User: The target is 3-dehydroquinate dehydratase from Methanocella arvoryzae: MDFPPKVVASVTSKDDAKEAIALGADVVEVRVDLVGGDGPGLVESIYYDIGCPIIVTIRPKFEGGEFDGTDAERVQLFKKLTPYADFADFELRAKNLDELLTTITGTDAVPIVSYHDFDRTPSNEEMLSIINRSVEKGAIGKLAVMPKDMTDVLRLLEITLKSKRPVCTISMGSLGQHSRLVAPVYGSLLTYGYVRRPVAPGQIRVDQLLEGLRILGLR

The starting design is a 67-residue minibinder: SRRELKPLRMEARELYLAIVRKASASGGGDDADELAIFASYELFRATDFLDSADDLRATIALFERLA

The predicted pose of the binder on its target:
């Protein structure tokens, strides 16, 4: 493993972003869809007042988020926010993915292309296909899937190792919670935690994530 | 500061896109895919290990040869 994993803190407030950085998080993800109308202001205030690396995420409902606007409104919002972003998260299944990707033109934002399945863990062949398609469109592929049993968690970890791609992989829920610590052992580049409240099933607090990665020799 | 390095990160990002476009135009294939994958890891490293203009300039020089 040539790249130590980065701890991302998912936040909806500036105070949580400040606390995340104080705890040692490497990157702050702003879930703009969860913040609502104040989301753009939050991204800008983190950029100017904290100065940490930022992931801009405007998660649509079909991928488990709360964004309540049109596709066109989401594109315009990304155009406004990608100048402040180090990473932007776009969904592989977005019908307008190619248009979303244009919003980083003229910026230094790195595209993460993500796929979330809140119901099941697809076959290994299907998961590898999703990863390959995600990385063809983005610099990093993100795959988050729901396990029904521990075999599903093992399969997620296996494809992490076998993909040989720049990926972030997550087995969600309580069954997959430990994958947030051990997927980096198999090559996952990012792991997402929370400061105050989880924003996805099975998230671990940022300080606990950092301690776990230290114990595993990854920090 | 992180903002002072933004112009170098933008340059690296534009070269990354050129590498990916070149790989796609050649019809893919194993060598083209490996090039795009390598460039993605280097762009992530450049974004992630951000305090050094020298490291960013080295990444840019590497990408210029590959683009």
């Amino acid at each position: 493993m040539d790249f130590p994993p980065k701890v991302v803190a998912s936040v909806t407030s500036k105070d949580d972003a400040k606390e995340a950085i104080a705890l040692g998080a490497d990157v702050v993800e702003v879930r703009v869809d969860l913040v609502g109308g104040d989301g753009p202001g939050l991204v800008e205030s983190i950029y100017y007042d904290i100065g940490c690396p930022i992931i801009v995420t405007i998660r649509p409902k079909f991928e488990g988020g709360e964004f309540d606007g049109t596709d066109a409104e989401r594109v315009q919002l990304f155009k406004k926010l990608t100048p402040y972003a180090d990473f932007a998260d776009f969904e592989l299944r977005a019908k307008n993915l190619d248009e979303l990707l244009t919003t980083i033109t003229g910026t230094d934002a790195v595209p993460i292309v993500s796929y979330h399945d809140f119901d099941r863990t697809p076959s290994n062949e299907e998961m590898l296909s999703i990863i390959n398609r995600s990385v063809e469109k983005g610099a990093i592929g993100k795959l988050a899937v729901m396990p029904k049993d521990m075999t599903d968690v093992l399969r997620l970890l296996e494809i992490t190792l076998k993909s040989k791609r720049p990926v972030c992989t997550i087995s969600m829920g309580s069954l997959g919670q430990h994958s947030r610590l051990v997927a980096p052992v198999y090559g996952s580049l990012l792991t997402y935690g929370y400061v105050r409240r989880p924003v996805a099933p099975g998230q671990i607090r940022v300080d606990q994530l950092l301690e776990g990665l230290r114990i595993l020799g990854l920090r | 500061s992180r903002r002072e390095l933004k112009p170098l990160r933008m340059e690296a990002r534009e070269l990354y896109l050129a590498i990916v476009r070149k790989a796609s135009a050649s019809g893919g294939g194993d060598d083209a895919d490996e090039l795009a994958i390598f460039a993605s890891y280097e762009l992530f490293r450049a974004t992630d290990f951000l305090d050094s203009a020298d490291d960013l300039r080295a990444t840019i020089a590497l990408f210029e040869r590959l683009a």

How does it sit on the target?

Expert: All structures and outcomes here are computed predictions, untested by experiment. Two binder helices form the interface. On the first, Lys6, Arg9, Met10 and Arg13 gather around target Asp108. On the second, Tyr41 and Phe44 cover a hydrophobic patch that includes target Phe3, Phe87, Ile140 and Leu189.

User: What happens with isoleucine in place of Met10, aspartate in place of Ser40 and valine in place of Asp48?

Expert: Met10 lies along target residues Gly106 to Asp108, Ser40 touches target Ala139, and Asp48 forms a salt bridge with target Lys6. The design ranks far better and becomes the working design. Ile10 loses target Gly106, Asp40 adds target Pro166, and Val48 rests against target Lys6 and Phe87. Valine may extend the hydrophobic interface, though its effect is not isolated.

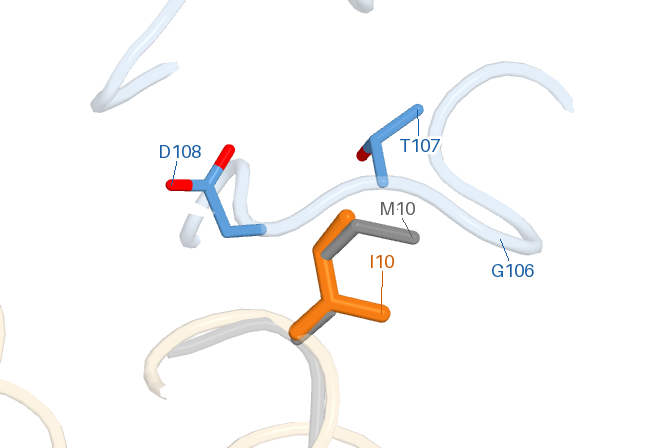
Isoleucine in place of Met10 beside target Gly106, Thr107 and Asp108, with the old side chain gray, the new one orange and target residues blue. In every panel, a dashed line is a polar contact in that particular model; only those that persist from model to model count as bonds in the text.

User: And isoleucine in place of Arg13, aspartate in place of Ile37 and tryptophan in place of Glu42?

Expert: Arg13 touches target Ile104 and Asp108 and hydrogen-bonds to the target backbone at Ala109. Ile37 leans on target Arg165, while Glu42 has no lasting contact. By the score, this design is far inferior. The binder shifts, with Ile13 on target Val110, Asp37 only grazing target Arg165, and Trp42 on target Met1 and Asp2. Weakening contacts on both helices probably unsettles it.

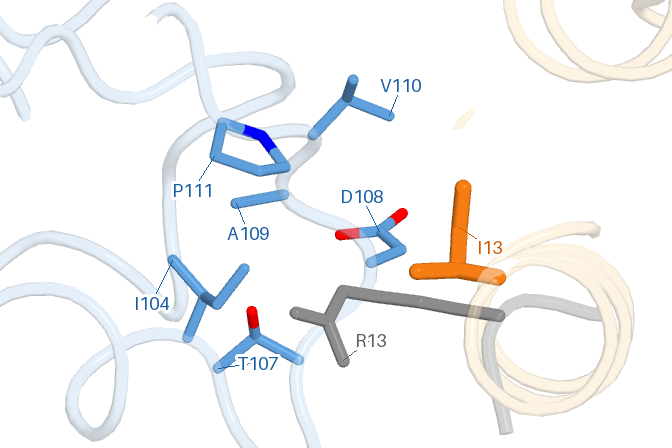
Isoleucine in place of Arg13, with target Ile104, Asp108, Ala109 and Val110.

User: What about tyrosine in place of Arg3, serine in place of Ile37 and tyrosine in place of Phe44?

Expert: Arg3 hydrogen-bonds to the backbone of target Tyr47 and Tyr48, Ile37 meets target Arg165, and Phe44 sits in the hydrophobic patch. The result ranks far worse, and the binder cannot be placed reliably. Burying a hydroxyl at position 44 could be costly, but there are no dependable contacts to confirm that.

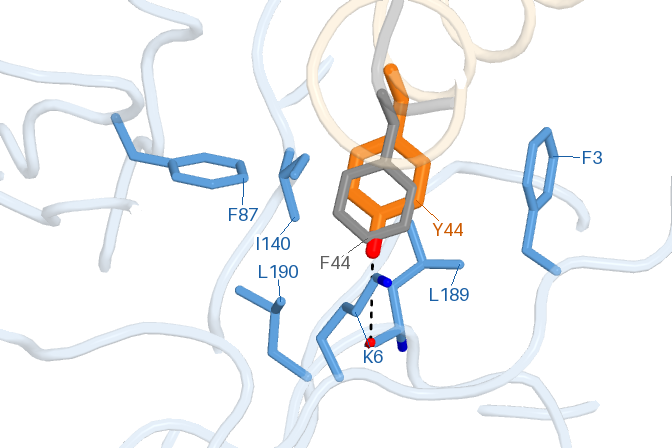
Tyrosine in place of Phe44, among target Phe3, Phe87, Ile140, Leu189 and Leu190.

User: Tyrosine in place of Arg2, tyrosine in place of Val48 and isoleucine in place of Phe49?

Expert: Arg2 pairs with target Asp86, Val48 touches target Lys6 and Phe87, and Phe49 covers target Phe3, Pro4 and Lys6. This design is far inferior by the score, with no trustworthy placement. A lost salt bridge or crowding at position 48 might be responsible.

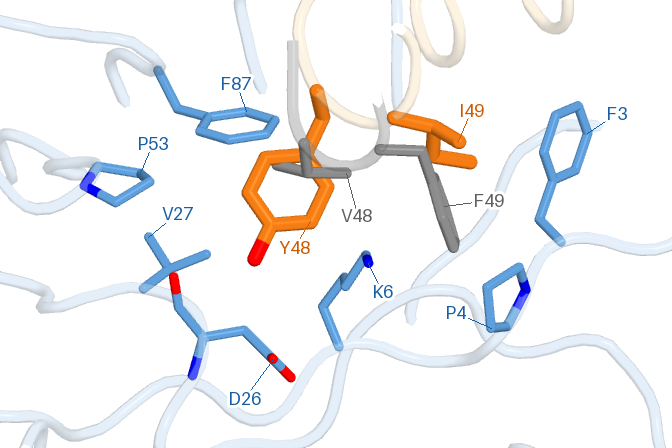
Tyrosine in place of Val48 and isoleucine in place of Phe49, near target Phe3, Lys6 and Phe87.

User: How does serine in place of Asp40 fare alone?

Expert: Asp40, on the second helix, touches target Ala139 and Pro166. The substitution ranks better and enters the working design. Ser40 keeps the contact with target Ala139, which binder Tyr16 now also reaches. A small neutral side chain probably suits this nonpolar spot better than a charge, suggesting that the earlier gain comes from Ile10, Val48 or both.

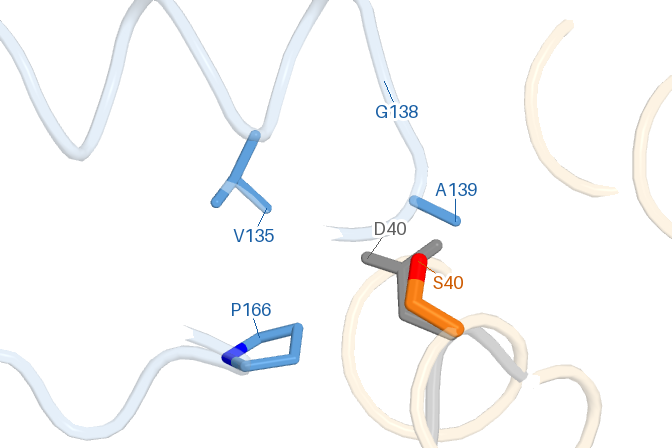
Serine in place of Asp40, beside target Ala139 and Pro166.

User: And valine in place of Arg13?

Expert: Arg13 reaches from the first helix to target Ile104, Asp108 and Ala109. With valine, the design ranks worse. Val13 touches only target Asp108, and its side chain cannot hydrogen-bond to the target backbone, which likely contributes to the drop.

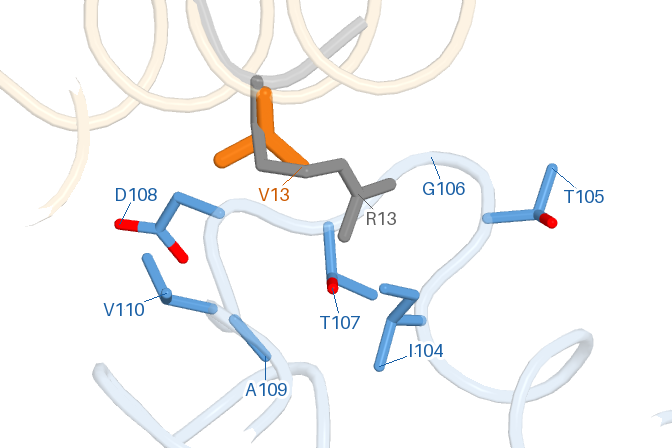
Valine in place of Arg13, along target residues Ile104 to Val110.

User: What of valine in place of Ala39, phenylalanine in place of Tyr41 and lysine in place of Thr47?

Expert: Ala39 has no regular partner, Tyr41 hydrogen-bonds to the backbone of target Arg165, and Thr47 touches target Asp86, Phe87 and Val110. The combination is inferior by the score. Phe41 keeps the ring's packing but loses the hydrogen bond, Lys47 forms salt bridges with target Asp86 and Asp108, and Val39 stays uninvolved. The new charge pairs apparently fail to offset the losses, which include packing against target Ala139.

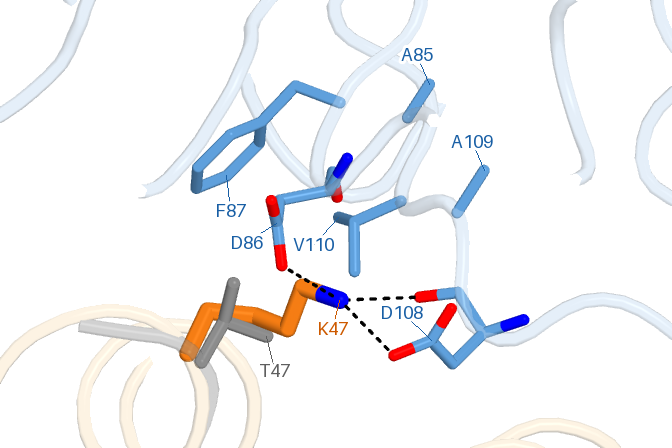
Lysine in place of Thr47, with target Asp86, Phe87, Asp108 and Val110.

User: Suppose the binder has arginine in place of Lys6, asparagine in place of Arg13 and glutamate in place of Ile37?

Expert: Binder Lys6 pairs with target Asp108, Arg13 grips the same loop, and Ile37 rests on target Arg165. This ranks far worse, leaving the binder's position uncertain. Removing a positive charge near target Asp108 and a hydrophobic side chain at position 37 may both hurt.

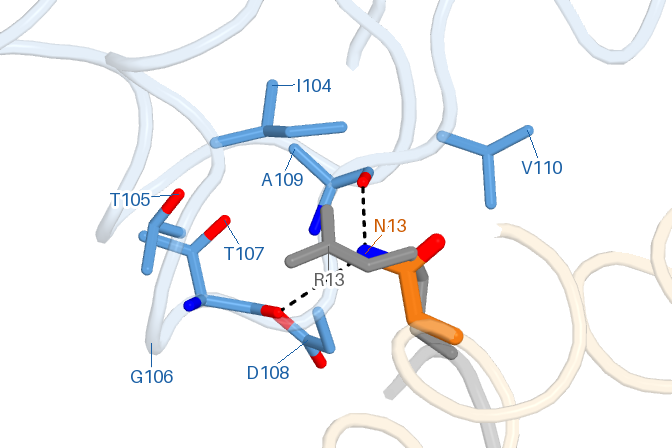
Asparagine in place of Arg13, near target Ile104, Asp108 and Ala109.

User: What about valine in place of Arg13, arginine in place of Leu17 and methionine in place of Phe49?

Expert: Arg13 holds target Ile104, Asp108 and Ala109, Leu17 has no stable contact, and Phe49 covers target Phe3, Pro4 and Lys6. Slightly superior by the score, this becomes the working design. Val13 touches target Asp108, Arg17 hydrogen-bonds to the backbone of target Ile104, and Met49 meets target Lys6. Since Val13 alone ranks worse, one or both companion substitutions seem to compensate.

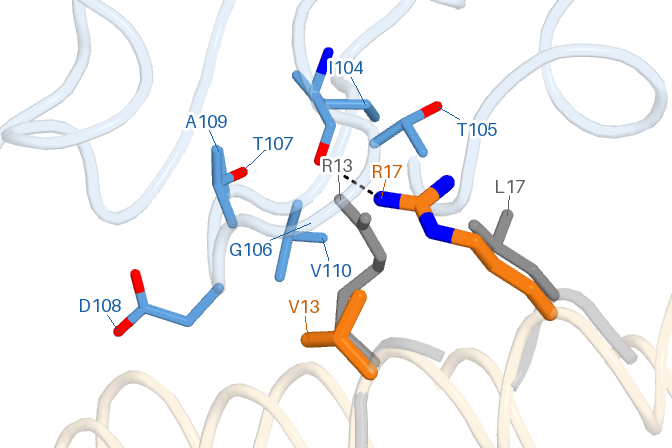
Valine in place of Arg13 and arginine in place of Leu17, beside target Ile104 and Asp108.

User: And isoleucine in place of Ala12, arginine in place of Ser24 and glutamate in place of Asp33?

Expert: None of the old residues consistently touches the target. The design ranks slightly better, and all three substitutions carry forward. Arg24 hydrogen-bonds to the backbone of target Glu136, Glu33 forms a salt bridge with target Arg165, and Ile12 remains off the interface. The longer polar side chains plausibly help by reaching partners at the rim.

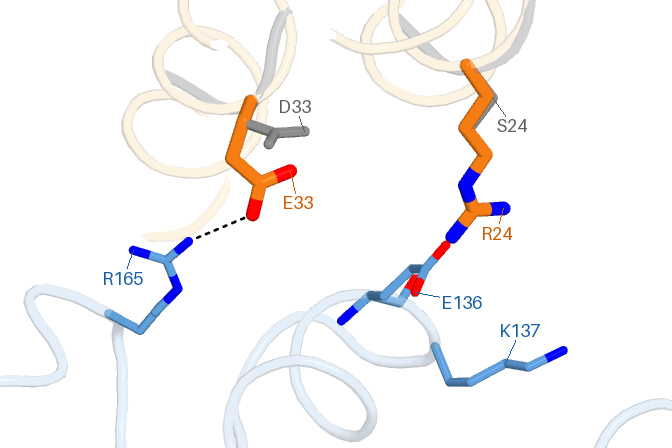
Arginine in place of Ser24 and glutamate in place of Asp33, with target Glu136, Lys137 and Arg165.

User: Tyrosine in place of Arg3, isoleucine in place of Phe44 and leucine in place of Arg45?

Expert: Arg3 bonds to the backbone of target Tyr47 and Tyr48, Phe44 fills the hydrophobic patch, and Arg45 touches target Met1 and Phe3. Against the working design, this ranks worse. Tyr3 packs without those hydrogen bonds, and Leu45 keeps only target Phe3. Ile44 gains target Ala139 but loses target Lys6, Leu189 and Leu190, so poorer filling of the patch may be part of the cost.

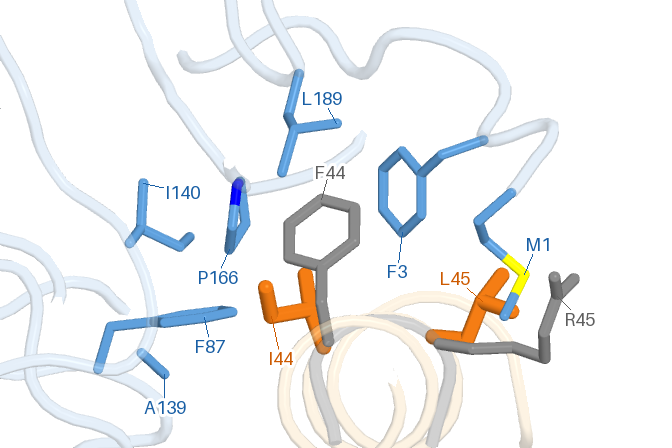
Isoleucine in place of Phe44 and leucine in place of Arg45, near target Phe3, Phe87 and Ile140.

User: How about arginine in place of binder Lys6, valine in place of Ile10 and leucine in place of Arg17?

Expert: Binder Lys6 and Ile10 contact target Asp108, while Arg17 bonds to the backbone of target Ile104. The design ranks about the same and is not kept. Arg6 preserves lysine's salt bridge and its hydrogen bond to target Pro83, Val10 touches target Thr107 and Asp108, and Leu17 lies against target Ile104. Retaining similar partners probably explains the tie.

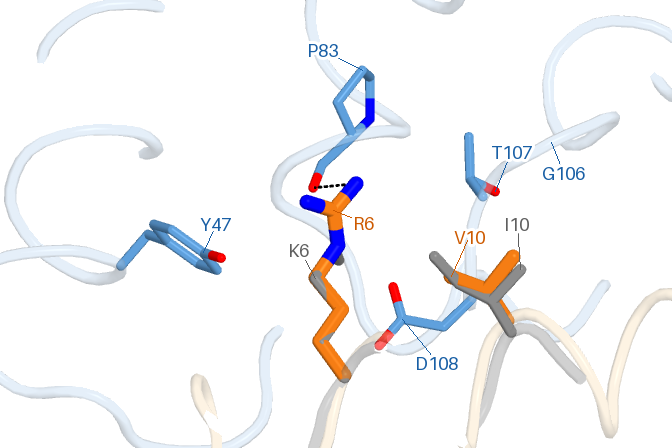
Arginine in place of binder Lys6 and valine in place of Ile10, with target Pro83, Thr107 and Asp108.

User: And arginine in place of Ile10, aspartate in place of Phe38 and phenylalanine in place of Met49?

Expert: Ile10 touches target Asp108, Phe38 has no persistent contact, and Met49 now covers target Phe3, Pro4 and Lys6. The result is about level by the score, so the working design stands. Arg10 adds a hydrogen bond to the backbone of target Gly106, Asp38 finds no partner, and Phe49 matches methionine's contacts. These positions seem tolerant, though opposing effects could cancel.

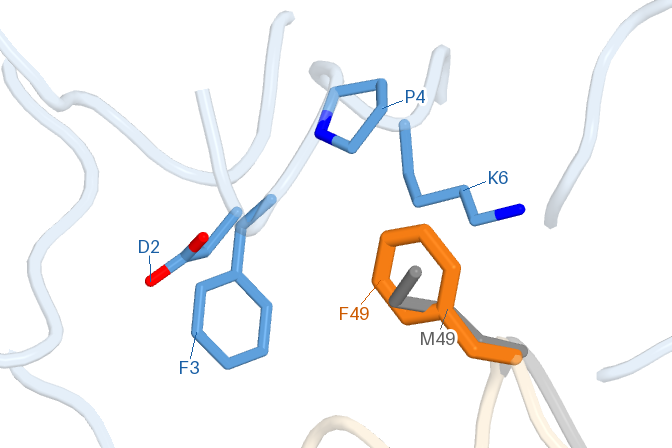
Phenylalanine in place of Met49, beside target Phe3, Pro4 and Lys6.

User: What does leucine in place of Arg17 do alone?

Expert: Arg17 hydrogen-bonds to the backbone of target Ile104. The design ranks about the same, and arginine stays. Leu17 packs against that residue instead, while binder Arg24 loses its bond to target Glu136 and sits near the like charge of target Lys137. Neither hydrogen bond appears essential.

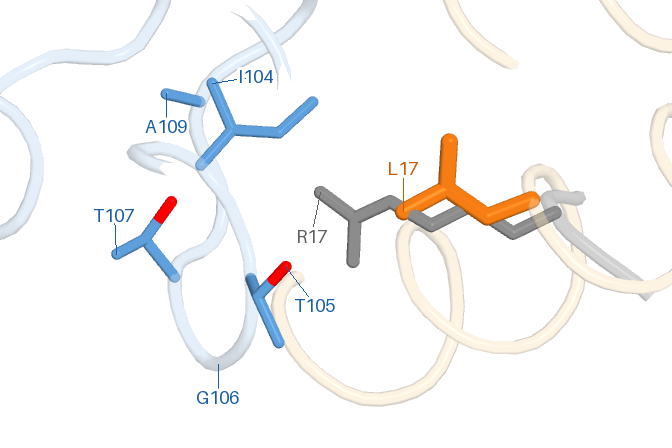
Leucine in place of Arg17, near target Ile104, Thr105 and Gly106.

User: Which design is best overall?

Expert: The working design with Ile10, Ile12, Val13, Arg17, Arg24, Glu33, Val48 and Met49 ranks far better than the start and has a confidently predicted interface.

Its sequence is: SRRELKPLRIEIVELYRAIVRKARASGGGDDAEELAIFASYELFRATVMLDSADDLRATIALFERLA

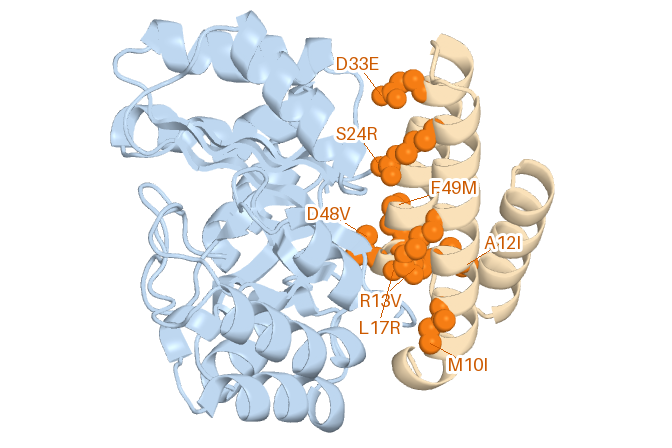
The final complex, with the target pale blue, the binder pale orange and side chains that differ from the start as orange spheres.

User: What does this target want from a binder?

Expert: The predictions favor a hydrophobic second helix: Phe44 in the patch around target Phe87 and Leu189, Val48 alongside, Tyr41 and Ile37 against target Arg165, and a small neutral serine at position 40. On the first helix, they favor positive side chains at positions 2, 6 and 9 facing target Asp86 and Asp108, with Arg3 bonding to the target backbone. Long charged residues at 24 and 33 may add a little, while positions 10, 17 and 49 accept some variety.

The predictions argue against aspartate at 40 and against valine at 13 without compensating changes. Designs with polar residues at 37, replacements for Phe44 or a bulky ring at 48 also rank worse or far worse, although that evidence comes only from combined substitutions.